Designing a minibinder against a SpoIIAA-like protein

The target is a SpoIIAA-like protein with this sequence: MYKIEKKNYGYKITFEGLLQEEEVKEWVEKSRKVLDSAPPSFGVLVDMRLMDPLPPELQKYIEEGQRLYKEKGMSRSVVVLRSAVTKMQFQCIAKKTGIYDWERYIDASSIVNWEKIALNWIINSIDPDK

The starting design is an 85-residue minibinder: NEEEEEEKIVRDLKDLMDETVAQGDPKAYEKLYKQLAKAARKVRNKEPRKKLKMLMEILLELYGEEFFGDGKDAKAFKKIIKANQ

A model of the two together, with the target as the first chain:
């Protein structure tokens, strides 16, 4: 499943379970409509704590979505997850789409206050990697 | 039953993949490869085999063919992956 929520910093996206092709394609198209009213610059929190590894054939749709968010004004993003495999998958995608330098990854399996750390990155530019 | 046992094998492999990727130790990748090869020969039921195939495809995407080698078990993996390309 996916969910898109408007927040004061921009958007919160939730991915959960084993994503299906029609589901990811729908996420891209719904994002396109939602971002028509986006501010010129915004942050994104992606909650993937309950997401299964991404089927490789769906990578192209995630790439399309990331390029869309970047084009529409996404400045900083943070991905929250529990899987090293999923982290590596999304780091590779982010490098291909050009968002990697401004995206951070938080392992919620070892970091209890992950939401505060995530919001500090996307709102206040407080880098969790430093 | 047999399908439930195969589902457990695939879940354990998913966990091993996460651990292996997190550590990055060359010996951990060798263990993962051997366990995947063994599972590809044992898992026969439709649903656990579909999940196993997905895990192998993820590794192929992330690491390419150098991860699988040229052994008999590695050929079984590559055959399953390529049949769905």
């Amino acid at each position: 499943m996916y969910k898109i929520e408007k927040k004061n910093y921009g958007y919160k996206i939730t991915f959960e379970g084993l994503l299906q092709e029609e589901e990811v394609k729908e996420w891209v198209e719904k994002s396109r409509k939602v971002l028509d009213s986006a501010p010129p610059s915004f942050g994104v929190l992606v909650d993937m704590r309950l997401m299964d590894p991404l089927p490789p054939e769906l990578q192209k749709y995630i790439e399309e979505g990331q390029r869309l968010y970047k084009e529409k004004g996404m400045s900083r993003s943070v991905v929250v997850l529990r899987s090293a495999v999923t982290k590596m998958q999304f780091q590779c995608i982010a490098k291909k789409t050009g968002i990697y330098d401004w995206e951070r990854y938080i392992d919620a399996s070892s970091i209890v206050n992950w939401e505060k750390i995530a919001l500090n990155w996307i709102i206040n530019s407080i880098d969790p990697d430093k | 039953n047999e399908e439930e046992e195969e589902e457990k094998i695939v879940r354990d492999l998913k966990d091993l993949m996460d651990e292996t990727v997190a550590q990055g130790d060359p010996k951990a990748y060798e263990k993962l490869y051997k366990q995947l090869a063994k599972a590809a020969r044992k898992v026969r039921n439709k649903e656990p085999r579909k999940k196993l195939k997905m895990l192998m495809e993820i590794l192929l995407e992330l690491y390419g063919e150098e991860f699988f080698g040229d052994g008999k078990d590695a050929k079984a993996f590559k055959k399953i992956i390529k049949a769905n390309q």

The site includes the target's loop residues L18, D52 to P55 and S83, and its helical residues P56, E57, A84, V85, M88 and Q89. The binder's helix 1 lies against D52, P53 and the stretch from S83 to M88, while helix 3 meets L18, P55, P56, M88 and Q89.

Every structure and binding outcome here is computed, with nothing measured. Each mutant is compared with the baseline, the best design so far. Swaps always name binder residues.

What does D18->I do in helix 1? The aspartate rests against the target's S83 and V85, hydrogen bonding to S83 and the backbone of A84 and V85. The mutant ranks lower and has no reliable pose, probably because isoleucine's side chain cannot accept hydrogen bonds.

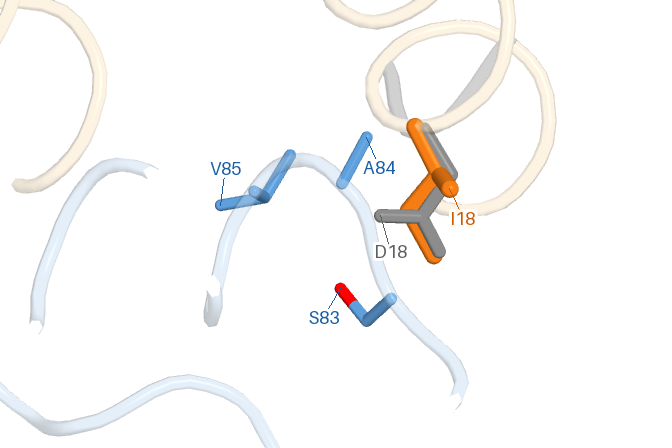
D18->I, overlaid on the earlier pose, with the old side chain gray, the new one orange and target S83, A84 and V85 blue. Here and below, any dashes link polar atoms that lie close in one sampled model; the text counts only contacts that most of the models share.

Does R44->K matter, at a loop position with no lasting target contact? The prediction is about level. Lysine keeps the charge and also stays clear, although binder E57 slips off target P56. The baseline stands.

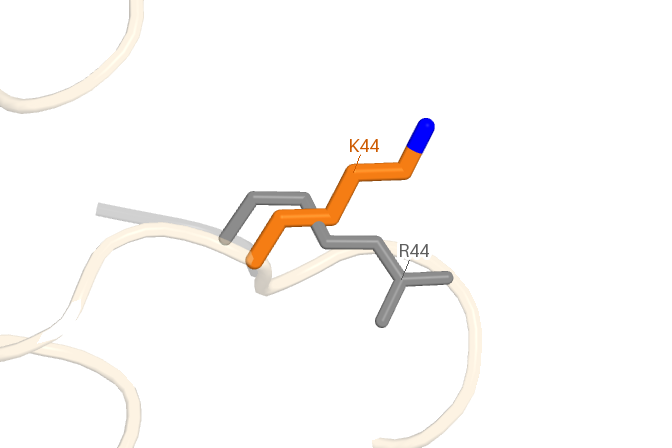
R44->K, with no target residue close enough to show.

What about E6->D, shortening a helix 1 residue that makes no regular contact? This mutant comes out ahead in the prediction and becomes the baseline. D6 is no more engaged, but binder E61 gains a salt bridge to target K96, so any benefit is presumably indirect.

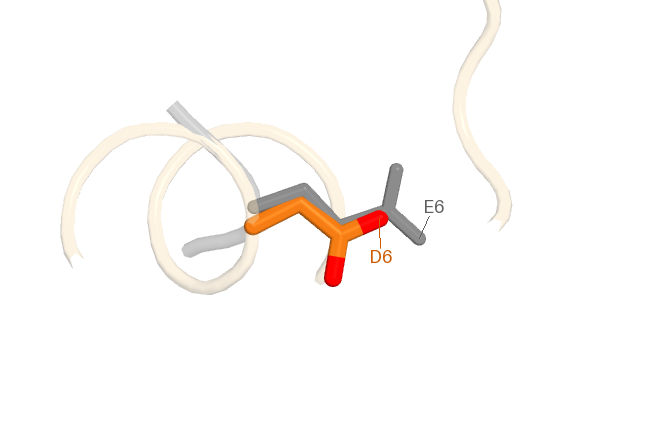
E6->D, with no target residue nearby.

How does D18->Q fare, putting an amide where the acid bonds to the target's S83, A84 and V85? It ranks far lower, with no dependable pose. Polarity alone seems insufficient here.

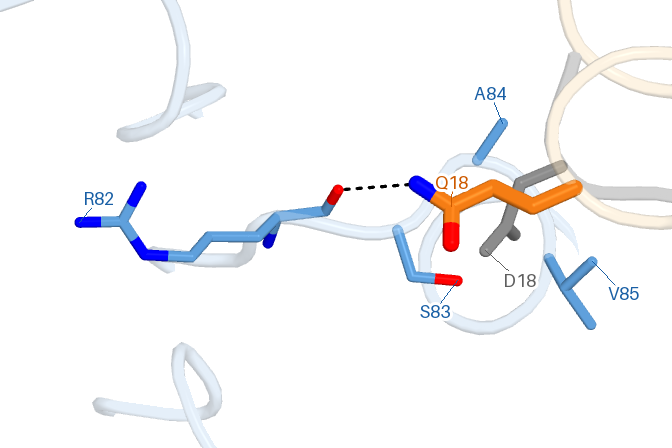
D18->Q beside target R82, S83, A84 and V85.

What happens with E61->I and L62->P together in helix 3? E61 touches target Q59 and pairs with K96, while L62 lies against M88 and Q89. The mutant is a poorer predicted binder, and its placement is uncertain. Isoleucine cannot form the salt bridge and proline tends to break helices, so either could be responsible.

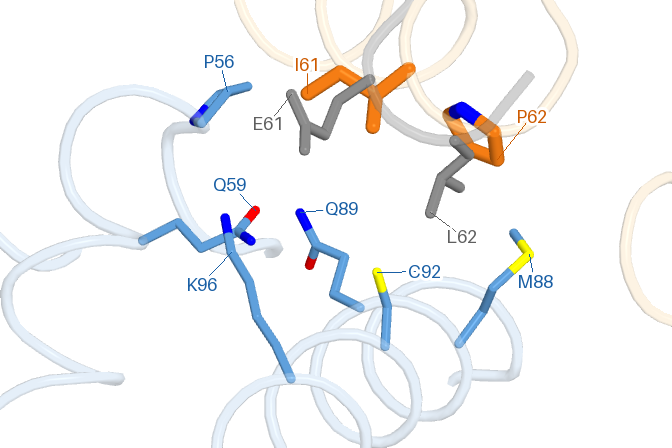
E61->I and L62->P near target P56, Q59, M88, Q89, C92 and K96.

And D18->E, lengthening the acid that bonds to the target's S83, A84 and V85? It comes out far ahead in the prediction and is carried forward. E18 keeps the same partners, while some contacts elsewhere lapse, including binder E61's salt bridge to K96. The contacts do not explain the gain, but the longer chain may place its carboxylate more comfortably. A84 and V85 appear to begin a helix, where free backbone NH groups welcome negative charge.

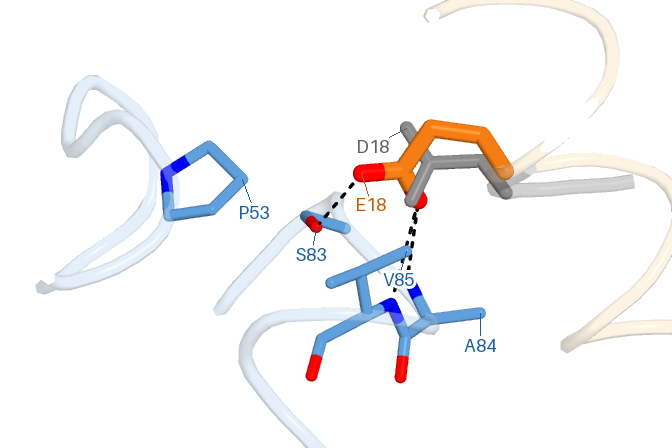
D18->E beside target P53, S83, A84 and V85.

How do E18->L and A22->Q perform as a pair? E18 holds the target's S83 to V85 stretch, and A22, a turn along, only grazes A84. The mutant ranks far lower and cannot be placed with confidence. Losing the carboxylate is the likely cause, though the bulkier Q22 may contribute.

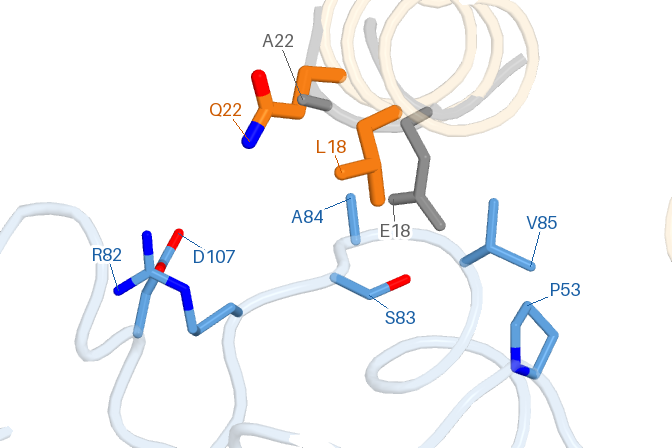
E18->L and A22->Q near target P53, R82, S83, A84, V85 and D107.

What comes of K51->R with E61->Q, both in helix 3? K51 has no persistent contact, and E61 now only brushes target P56, Q59 and Q89. The result is a better predicted binder, so both swaps enter the baseline. R51 stays clear, while Q61 settles against P56 and hydrogen bonds to Q59 and Q89. An amide can both donate and accept, which plausibly suits these glutamines, but the pair does not isolate its effect.

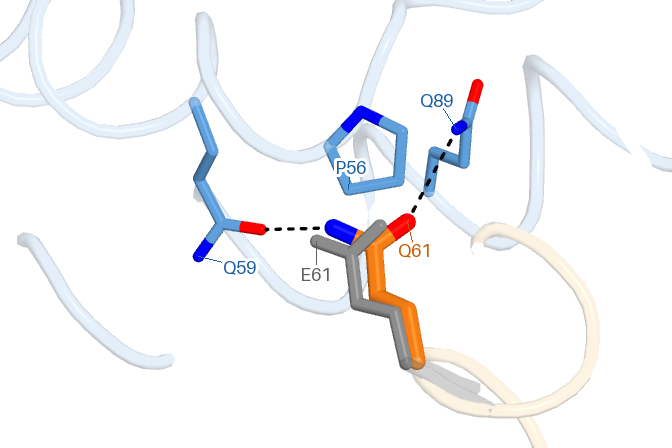
E61->Q with target P56, Q59 and Q89.

Next, what about E18->D with G69->E? E18 bonds to the target's S83, A84 and V85, and G69 is a loop residue without regular contact. The mutant falls far behind in the prediction. D18 keeps the S83 and V85 bonds but misses the A84 backbone, and E69 finds no partner. Shorter reach may be the trouble, though either swap could matter.

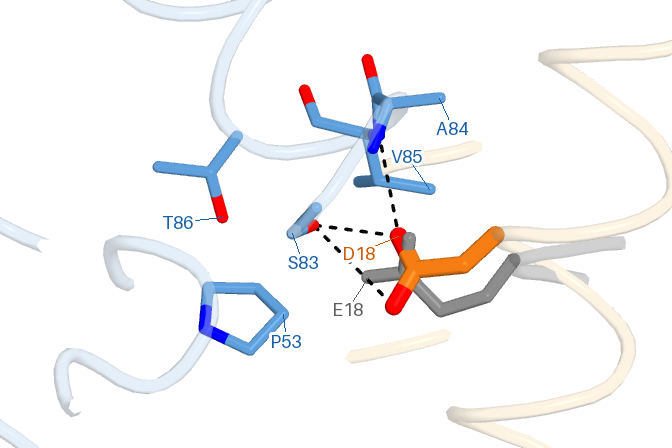
E18->D near target P53, S83, A84, V85 and T86.

What does E18->D do alone, at that same S83 to V85 stretch? It ranks far lower, so this swap suffices for a large drop. D18 retains all of glutamate's partners, but binder K14 loses its salt bridge to target D52 and rests on P53. The shorter acid may require a less favorable seating of helix 1.

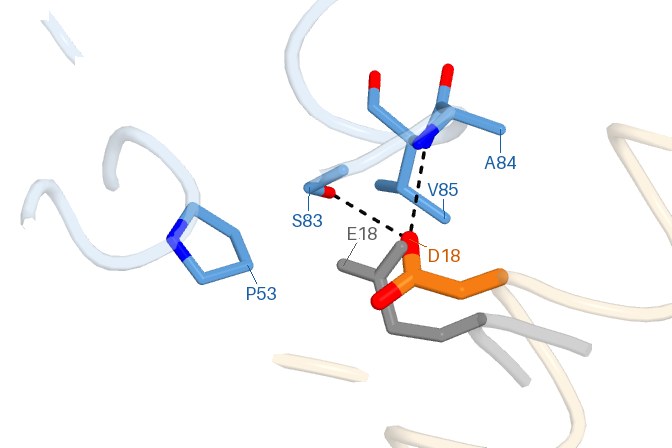
E18->D beside target P53, S83, A84 and V85.

How about E18->Q with L62->H? The glutamate bonds to target S83 and the adjoining backbone, and the leucine sits against M88 and Q89. This is a far poorer predicted binder. Q18 keeps the S83 bond but loses the backbone bonds, H62 lies against M88 and C92, and binder Q61 lets go of P56 and Q89. The result fits a need for charge at 18, although histidine may share the blame.

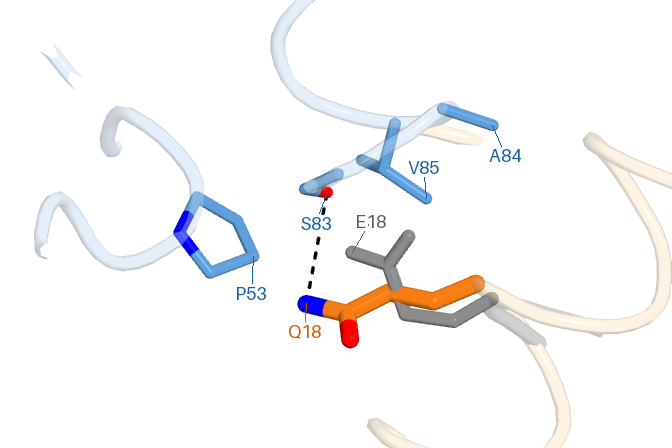
E18->Q beside target P53, S83, A84 and V85.

What follows from M17->A, trimming a helix 1 side chain that lies against target V85? The mutant comes out behind in the prediction. Alanine scarcely reaches V85, suggesting that methionine's hydrophobic cover is useful.

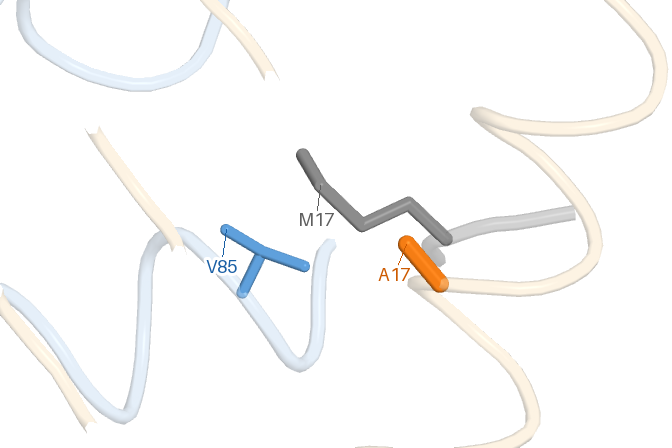
M17->A next to target V85.

What does G69->E do by itself, in its loop off the interface? It ranks lower. E69 gains no steady contact, while binder E57 leaves target P56 and binder Y63 leaves M88. The loop may need glycine's flexibility to position helix 3.

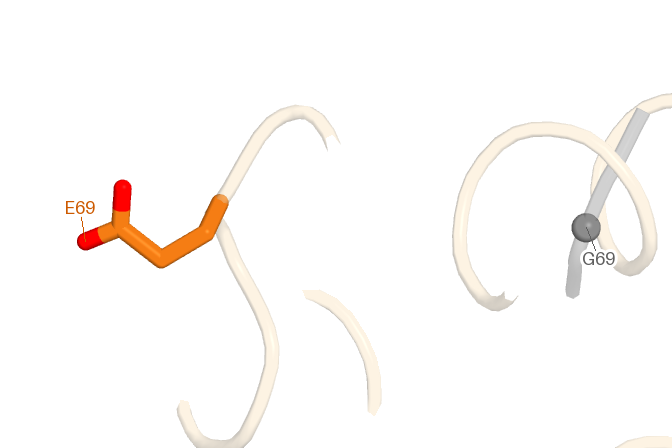
G69->E, with the old binder overlaid on the new pose and no target residue nearby.

How does V21->I fare, enlarging a helix 1 residue that meets target A84 and V85? It is a poorer predicted binder. Isoleucine keeps both contacts and adds M88, so the contacts offer no clear explanation. Perhaps the extra carbon crowds a snug fit.

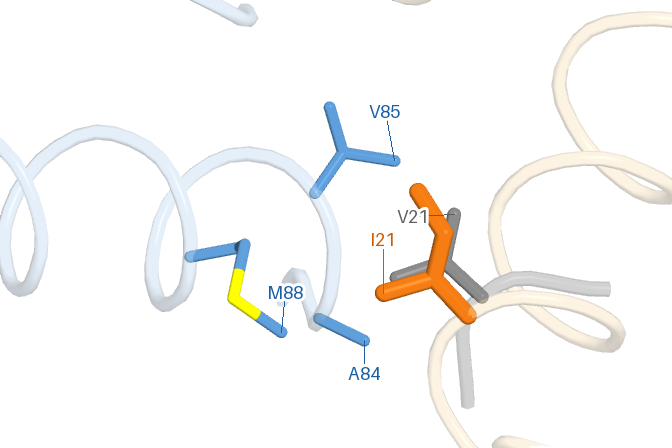
V21->I with target A84, V85 and M88.

What about M17->Y, putting a ring where methionine covers target V85? The mutant ranks far lower, with no trustworthy pose. Given the alanine result, this spot probably suits a flexible hydrophobic chain, long enough to reach but slimmer than tyrosine.

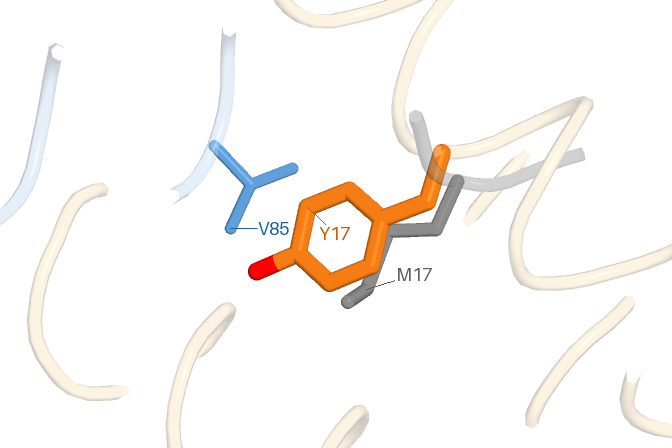
M17->Y next to target V85.

Does I81->L, at a helix 4 position without steady target contact, change anything? The mutant ranks about the same and is not kept. Leucine is similar in size and character, and it too stays off the target.

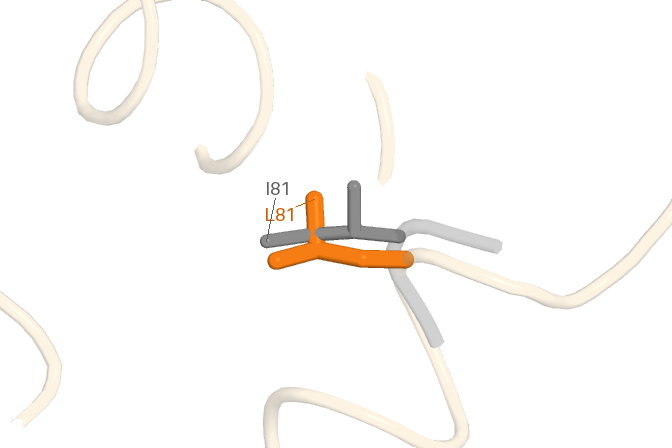
I81->L, with no target residue in range.

What happens when E18->R reverses the charge bonded to the target's S83, A84 and V85? It lands far behind in the prediction. Arginine still touches S83 but loses the hydrogen bonds, probably because a positive donor is mismatched to backbone NH groups.

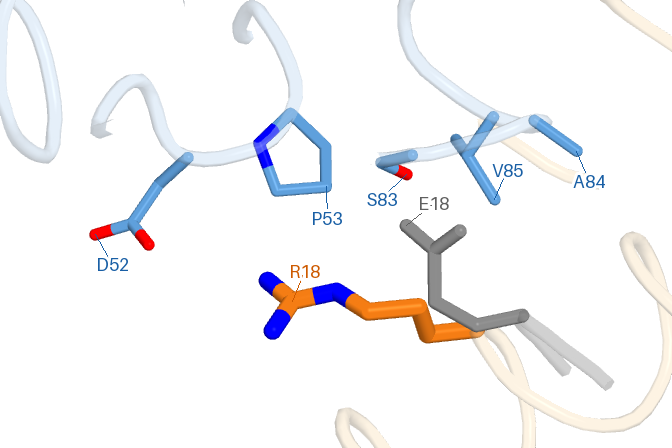
E18->R near target D52, P53, S83, A84 and V85.

And Q61->I, where glutamine rests on target P56 and bonds to Q59 and Q89? The mutant ranks lower. Isoleucine keeps only the P56 contact, which suggests that the amide's hydrogen bonds contribute.

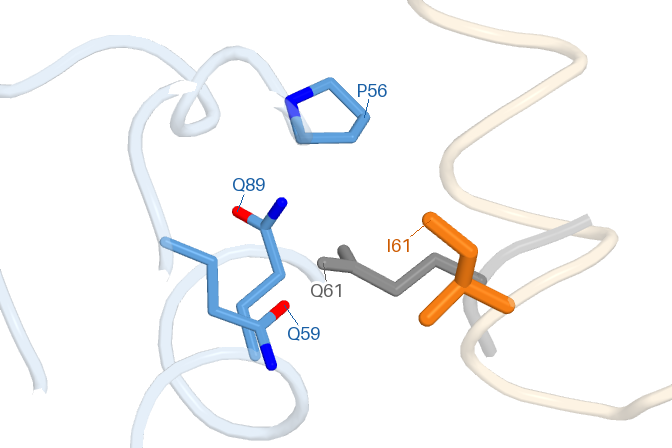
Q61->I with target P56, Q59 and Q89.

The best design overall carries E6->D, D18->E, K51->R and E61->Q. It is a far better predicted binder than the start, with a confidently modelled interface: NEEEEDEKIVRDLKDLMEETVAQGDPKAYEKLYKQLAKAARKVRNKEPRKRLKMLMEILLQLYGEEFFGDGKDAKAFKKIIKANQ

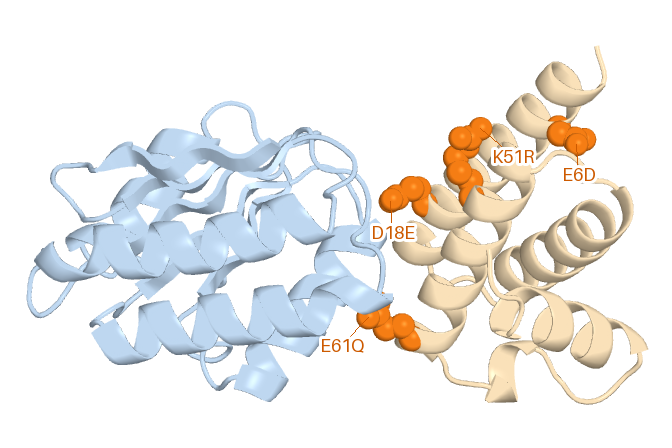
The final complex, with the target pale blue, the binder pale orange and the side chains that differ from the start as orange spheres.

The predictions favor, above all, glutamate at binder position 18, bonding to the target's S83 and the backbone of A84 and V85. Both charge and length appear to count. Around it, they favor flexible methionine at 17 over target V85 and compact valine at 21 against A84 and V85. On helix 3, they favor glutamine at 61, facing target Q59 and Q89.

The modelled interface also has binder K14 paired with target D52, M54 against target L18 and P55, I58 against P56, and L62 and Y63 against M88. Binder E57 touches P56 but sits near the like charge of the target's own E57. None of these was swapped alone, so their preferences remain open.

The predictions argue against shorter, neutral or positive residues at 18, alanine or tyrosine at 17, isoleucine at 21 or 61, and glutamate in place of the loop glycine at 69.